A nanobody against a Bacillales WYL domain-containing protein

We start with a nanobody that lies across the strands of its target, a WYL domain-containing protein from Bacillales, using all three CDR loops. Every structure and binding outcome here is computed rather than measured.

The target: MLNILEGQAIKFSYTNWKGESGTRRAVYMSIYHGSTEYHPETQWLMEAHDLDKHATRIFAMRDMSNVKYIKE

The starting binder: QVQLQESGGGLVQPGGSLRLSCAASGFTVNRYTMNWVRQAPGEGREWVSSIAANNDFKYYADSVKGRFTIARDNVKNTLYLLMDSLKSDDTAVYYCARLIYGDGDYNDNDYSWGQGTQVTVSS

Modelled complex:
């Protein structure tokens, strides 16, 4: 099981709510079990600062793969 | 309904300090990642700082690191931004924000925003 420390930069493959896939780079902030408008089924969600978009985003953890630690 | 109200902005000389406050209602600030974002005249919004839910991890934009401190007061349900060593480049409207949803491209509607507080640093 991958353990991510707060402030750890990670790189991962991600498919967003529109079905668009790509590589994301983000600084891990927190996780919670909940839902959003675009992920309405209760699930594990990750809040992280997206290093390319320069904004906090919410990622559905089940749609993440290939998670690797990186330097920002 | 999530509501946020910023205050504490003003006119300050370079090198000065300000403390911004963001009163929150409709949620408990310590259970969510909270953000400060600023917008200078004629520019897009620029992320400034975040404080993580549950563990108080704090993350800062390079442009403010070492000068700004994000904090929250769970009794008052209030987010703070303590700004020291202010520069003219810090002039902007400052917003507190909570991300509601969004894993794609930035959209203003992905966040609950306050109305903003003006910070002006004049030489």
């Amino acid at each position: 099981m991958l353990n991510i420390l707060e402030g750890q930069a990670i790189k991962f493959s991600y498919t967003n709510w529109k079905g668009e896939s790509g590589t994301r780079r983000a600084v891990y902030m927190s996780i919670y079990h909940g839902s959003t408008e675009y992920h309405p089924e209760t699930q594990w969600l990750m809040e992280a600062h997206d290093l390319d978009k320069h904004a906090t985003r919410i990622f559905a953890m089940r749609d993440m793969s290939n998670v690797k630690y990186i330097k920002e | 309904q999530v509501q946020l109200q910023e205050s504490g902005g003003g006119l300050v000389q370079p090198g000065g300090s300000l403390r911004l406050s963001c009163a929150a209602s409709g949620f408990t600030v310590n259970r969510y990642t909270m953000n400060w974002v600023r917008q200078a005249p004629g520019e897009g919004r620029e992320w400034v700082s975040s404080i993580a839910a549950n563990n108080d991890f704090k993350y800062y934009a390079d442009s403010v690191k070492g000068r700004f401190t994000i904090a929250r007061d769970n009794v008052k349900n209030t987010l703070y931004l303590l700004m020291d060593s202010l520069k003219s480049d810090d002039t902007a409207v400052y917003y507190c924000a909570r991300l509601i949803y969004g894993d794609g491209d930035y959209n203003d509607n992905d966040y609950s925003w306050g109305q903003g507080t003006q910070v002006t640093v004049s030489s």

Numbering is sequential along each chain, not an antibody scheme. In CDR1, Thr33 and Asn35 hydrogen-bond to target Glu47 and Thr56, while CDR2 covers the surface around target Met29. In CDR3, Leu99 rests on the target strand from Thr56 to Ile58, Gly102 pairs with that strand's backbone, and Asp105 and Asp110 form salt bridges with target Lys53 and Arg57. Each variant changes the best binder so far, the incumbent.

We begin with Ser50Arg/Tyr111Lys; relative to the incumbent, predicted binding deteriorates sharply. Binder Ser50 only grazes target Met29 and Thr56, while Tyr111 bonds to the Thr56 backbone. The variant cannot be placed reliably, perhaps because arginine crowds the site or lysine loses that bond.

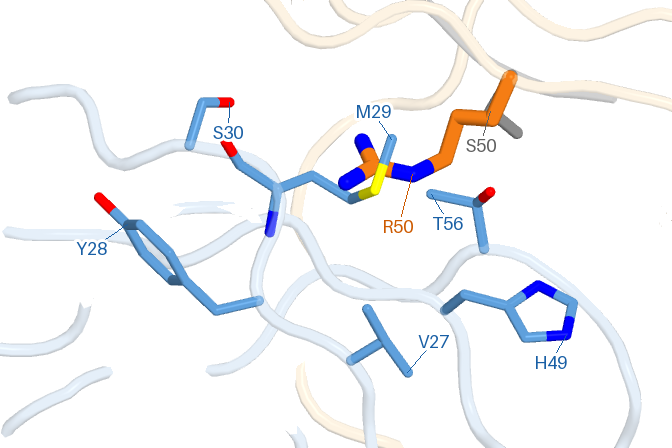
Ser50Arg overlaid on the earlier pose, with the old side chain gray, the new one orange and target residues, including Met29 and Thr56, blue. Each close-up shows one of several predicted models, with close polar atoms joined by dashes; some don't hold up in repeat predictions, and the text doesn't count them.

Introduced into this binder, Leu99Val/Ile100Arg is predicted to impair binding severely, leaving no dependable pose. Valine shortens the side chain lying on target Thr56, Arg57 and Ile58. Arginine brings charge where binder Ile100 brushes target Thr36 and Ile58, possibly a poor match for the latter's nonpolar surface.

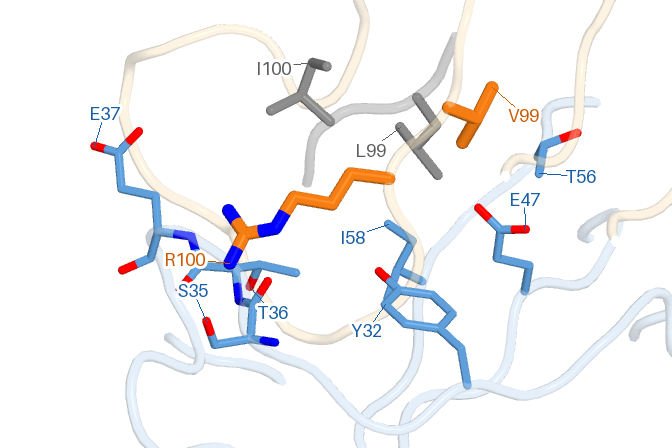
Leu99Val/Ile100Arg overlaid on the earlier pose, near target Thr36, Thr56 and Ile58.

The Ile51Met/Tyr101Ile/Gly104Tyr variant's modelled binding roughly parallels the incumbent's. Binder position 51 still just skims target Met29. Ile101 keeps target Tyr38 but gives up Thr36 and Glu37, and binder Gly102 loses its pairing with Ile58. New contacts may compensate: the Tyr104 backbone bonds to target Arg57, and binder Tyr106 meets Ala55. We keep the starting design.

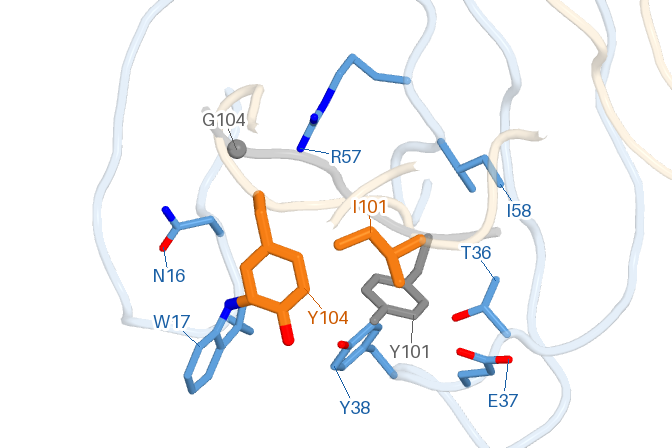
Tyr101Ile/Gly104Tyr with target Glu37, Tyr38 and Arg57.

The Leu99Gln/Asp105Tyr variant shows greatly reduced predicted binding, and its placement is uncertain. Glutamine puts a polar amide where leucine covers the target strand, and tyrosine removes the charge that pairs with target Lys53. Either could contribute.

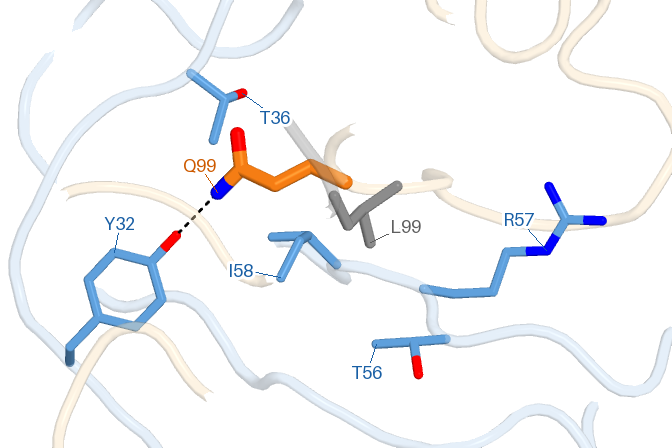
Leu99Gln with target Thr56, Arg57 and Ile58.

Asn55Tyr/Tyr106Lys is expected to make the binder inferior to the incumbent. It replaces an amide bonded to target Glu6 with a bulky ring, and puts a positive charge near target Arg57. Crowding or repulsion is plausible, but there is no trustworthy pose to check.

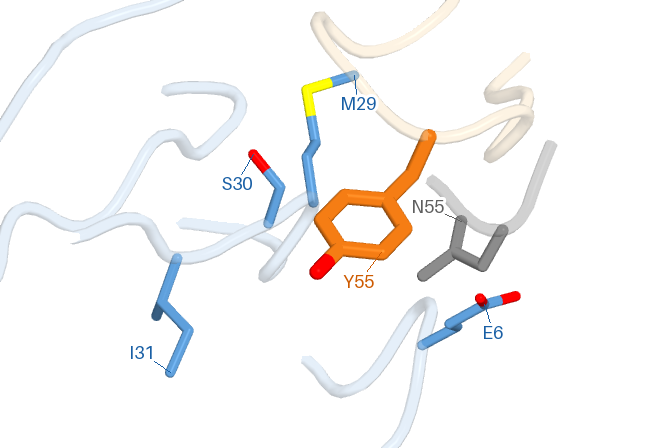
Asn55Tyr with target Glu6, Met29 and Ser30.

Next we model Tyr101Trp/Asp110Ser, which appears to leave binding about the same. Tryptophan still lies against target Glu37 and Tyr38, without tyrosine's hydrogen bond, and serine forfeits the salt bridge to target Arg57. Binder Gly102 loses its backbone bonds, while Asp103 gains packing against target Trp17 and His39 but nears the like-charged Asp63. These shifts may balance out, and the incumbent stays.

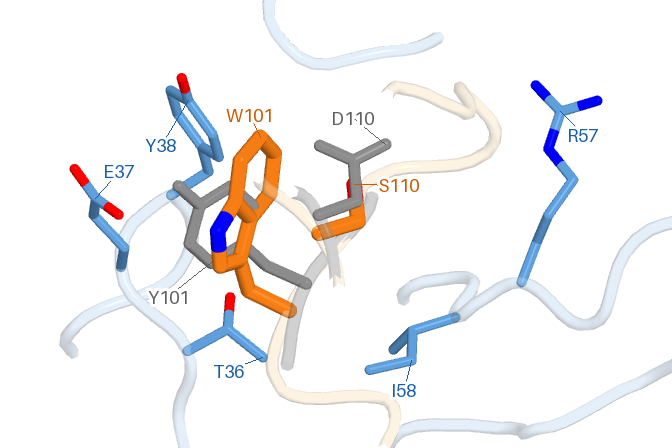
Tyr101Trp/Asp110Ser with target Glu37, Tyr38 and Arg57.

With Phe57His/Leu99His, predicted binding falls far below the incumbent's. Binder Phe57 covers target Glu6, Gly7 and Met29, and Leu99 covers the strand around Ile58. No convincing complex emerges; histidine may be too polar for one or both patches.

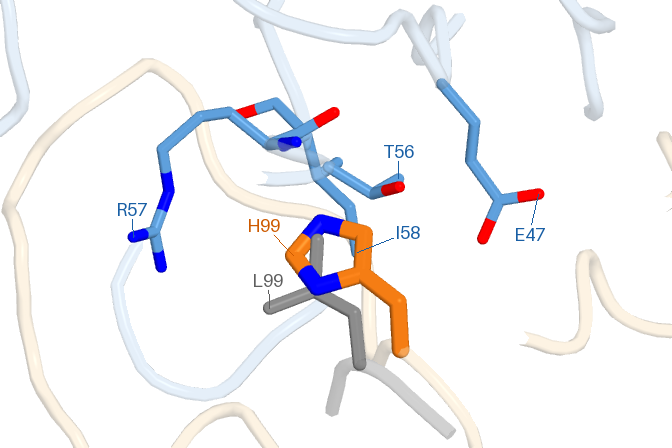
Leu99His overlaid on the earlier pose, near target Glu47, Thr56 and Ile58.

Introducing Asn35His/Leu99Glu greatly impairs modelled binding and leaves the pose unresolved. Histidine may disrupt the hydrogen bond to target Thr56, while glutamate would press a charge against target Ile58, near the acidic Glu47.

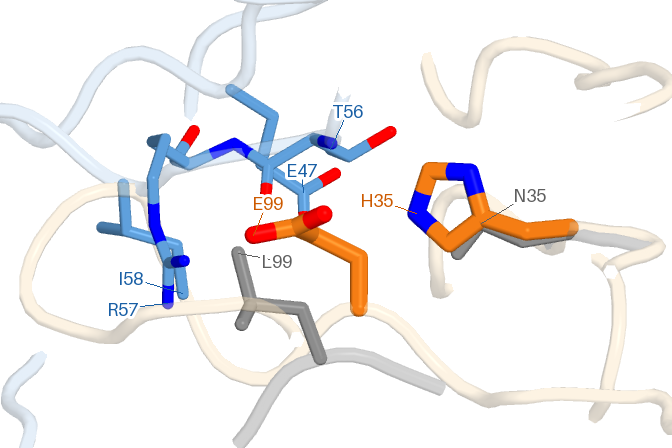
Asn35His/Leu99Glu overlaid on the earlier pose, near target Glu47, Thr56 and Ile58.

The Asn55Ser/Phe57Val/Tyr101Ala variant about matches the incumbent in predicted binding. Serine lets go of target Glu6, valine keeps Glu6 but loses Gly7 and Met29, and alanine retains only Tyr38. The contacts do not explain why so much trimming costs so little, but neither ring seems indispensable. These changes are not kept.

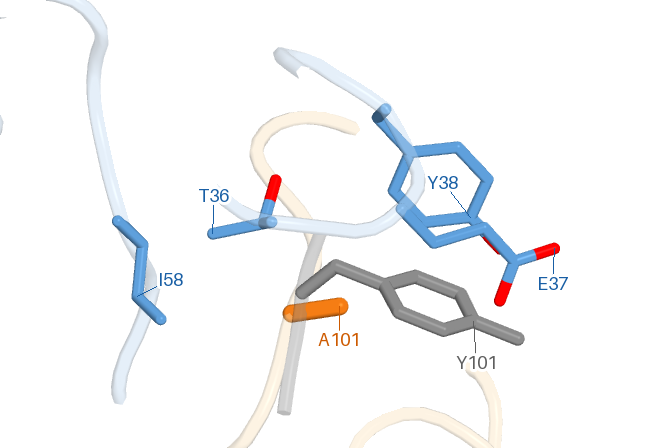
Tyr101Ala with target Thr36, Glu37 and Tyr38.

The Phe57Asp/Tyr106Arg variant shows much weaker computed binding, with no settled placement. Both changes could bring like charges together: aspartate beside target Glu6, where the phenyl ring lay, and arginine beside target Arg57.

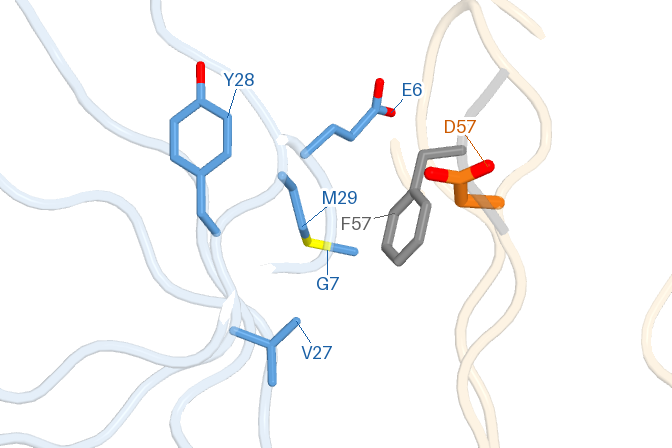
Phe57Asp with target Glu6, Gly7 and Met29.

Asp105Asn/Asp110Ile is predicted to make a poorer binder than the incumbent. It removes the charges facing target Lys53 and Arg57, and the pose becomes doubtful. Since an earlier variant tolerates Ser110, the cost may come from the combined loss or from the particular replacements.

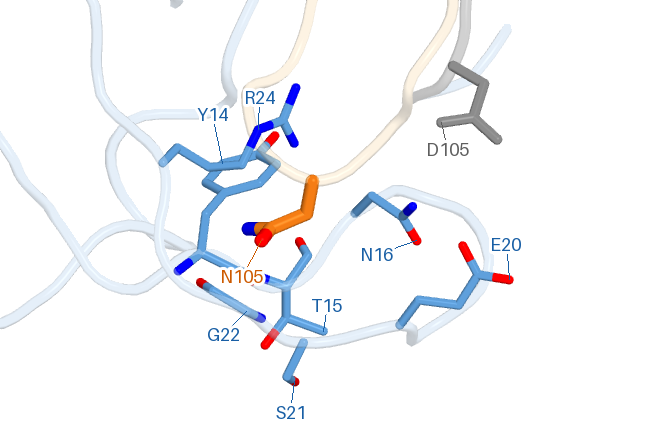
Asp105Asn overlaid on the earlier pose, with target Tyr14, Asn16 and Arg24.

Now we model Val29Phe/Asn55Ser, and it appears to impair binding. Binder Val29 has no lasting target contact, and Ser55, which drops the bond to target Glu6, is tolerated in an earlier combination. Phenylalanine might disturb CDR1, but without a reliable pose the cause stays open.

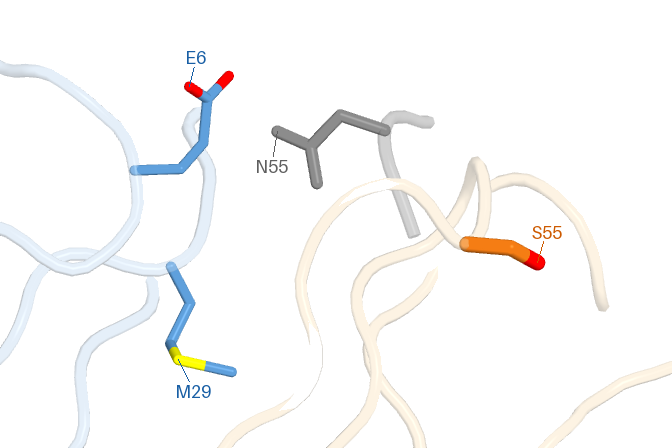
Asn55Ser overlaid on the earlier pose, near target Glu6 and Met29.

For Thr33Val/Ala53Gly, predicted binding improves on the incumbent, until now the starting design. Thr33's hydrogen bonding to target Glu47 gives way to valine packing against Glu47 and Thr56. Where Ala53 merely brushed target Ser30, the Gly53 backbone bonds to Glu47. Together they may add nonpolar contact while still giving the acid a partner. Both carry forward.

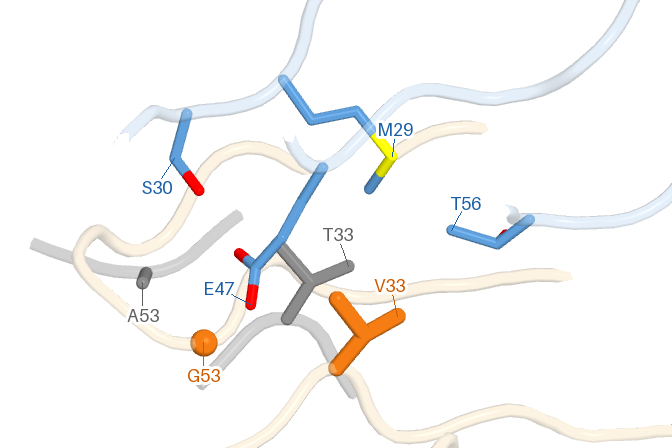
Thr33Val/Ala53Gly with target Met29, Ser30, Glu47 and Thr56.

Added to this incumbent, Ala52Gly/Leu99Val/Tyr101Trp improves computed binding. Glycine draws back from target Met29, valine keeps Thr56 and Ile58 but releases Arg57, and tryptophan keeps its packing with Glu37 and Tyr38. Binder Val33 now reaches target Met29 and takes over backbone bonding to Glu47 from Gly53, and binder Tyr32 meets the target's own Tyr32, though the salt bridge to target Lys53 goes. The smaller residues may let CDR1 settle closer. All three changes are kept, and valine's acceptance here casts suspicion on its earlier partner, Ile100Arg.

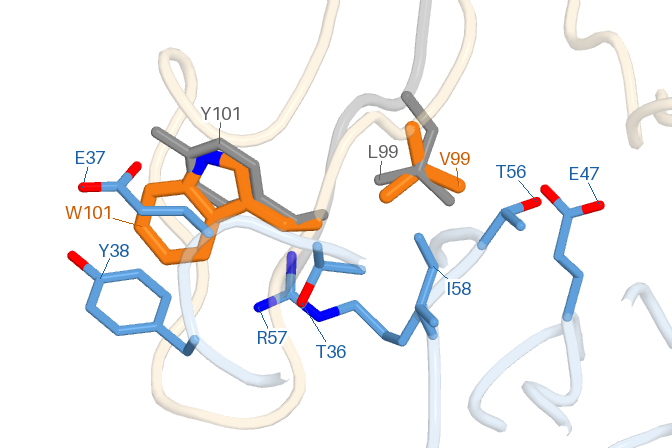
Leu99Val/Tyr101Trp with target Glu37, Tyr38, Thr56 and Ile58.

The Ser50Trp/Phe57Met/Gly104Lys variant falls far short of the incumbent in predicted binding and finds no clear pose. Methionine replaces the ring over target Met29, and lysine replaces a glycine whose backbone bonds to target Arg57. Tryptophan, like arginine before it, may be too large for binder position 50.

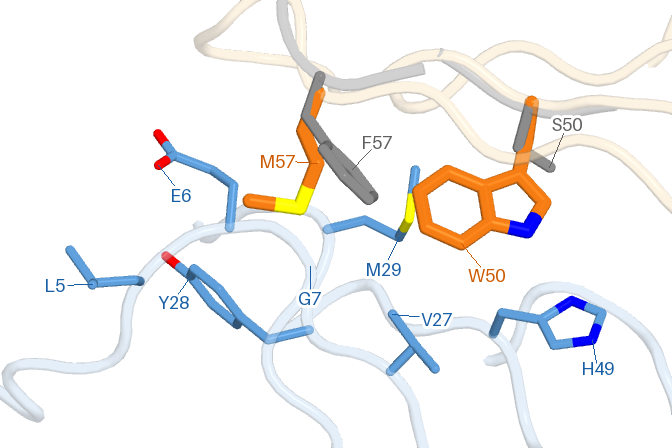
Ser50Trp/Phe57Met overlaid on the earlier pose, near target Glu6, Val27 and Met29.

The Val33Tyr/Gly104Glu/Asp110Trp variant shows a large drop in modelled binding, and its orientation is uncertain. Tyrosine may not fit where valine nestles among target Met29, Glu47 and Thr56. Glutamate could restrict the CDR3 backbone, and tryptophan cannot keep the salt bridge to target Arg57.

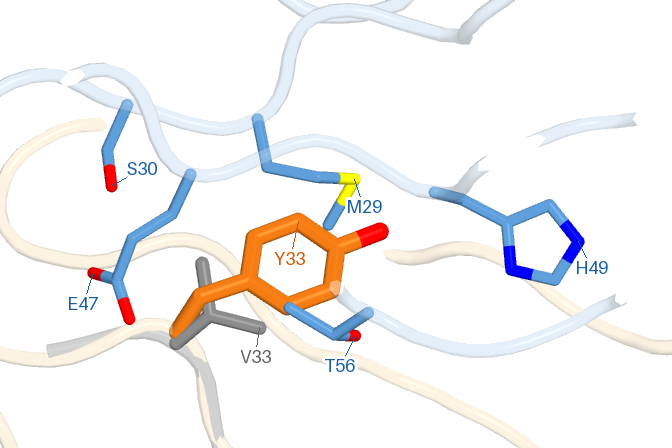
Val33Tyr overlaid on the earlier pose, near target Met29, Glu47 and Thr56.

Trp101Tyr/Asp105Glu is expected to make the binder superior to the incumbent. The restored tyrosine reaches target Thr36 as well as Glu37 and Tyr38, while glutamate keeps aspartate's backbone bond to target Arg57. The broader packing may help, though neither change is tested alone. Both are kept.

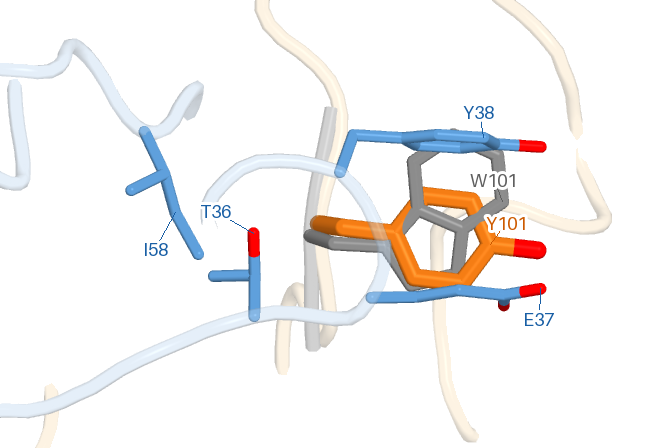
Trp101Tyr with target Thr36, Glu37 and Tyr38.

That gives the best design overall, Thr33Val/Ala52Gly/Ala53Gly/Leu99Val/Asp105Glu, with a confidently modelled interface and far better predicted binding than the start.

Its sequence: QVQLQESGGGLVQPGGSLRLSCAASGFTVNRYVMNWVRQAPGEGREWVSSIGGNNDFKYYADSVKGRFTIARDNVKNTLYLLMDSLKSDDTAVYYCARVIYGDGEYNDNDYSWGQGTQVTVSS

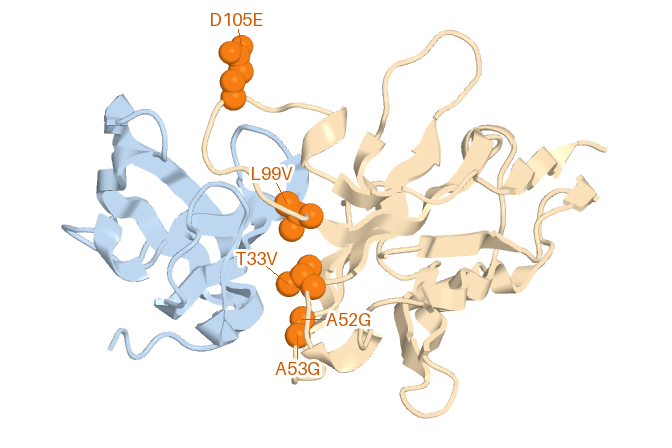
The whole final complex, with the target pale blue, the binder pale orange and side chains that differ from the start as orange spheres.

So what does this target want? Since the changes come in groups, the preferences are inferred. The predictions favor compact nonpolar side chains at binder positions 33 and 99, against target Met29, Thr56 and Ile58, with small residues at 50, 52 and 53. Around that core, binder Asn35 bonds to target Thr56, and the rings of Trp47, Phe57 and Tyr59 cover target Val27, Met29 and His49. In the favored CDR3, the backbone at 102, 104 and 105 grips target Arg57 and Ile58, Asp103 bonds to Tyr14 and His39, and Asp110 pairs with Arg57. Binder position 101 tolerates several uncharged side chains against target Tyr38, with tyrosine reaching the widest patch. The predictions argue against polar or charged residues at binder position 99, bulk at 33 or 50, like charges beside target Glu6 or Arg57, and removing the acids at 105 and 110 together.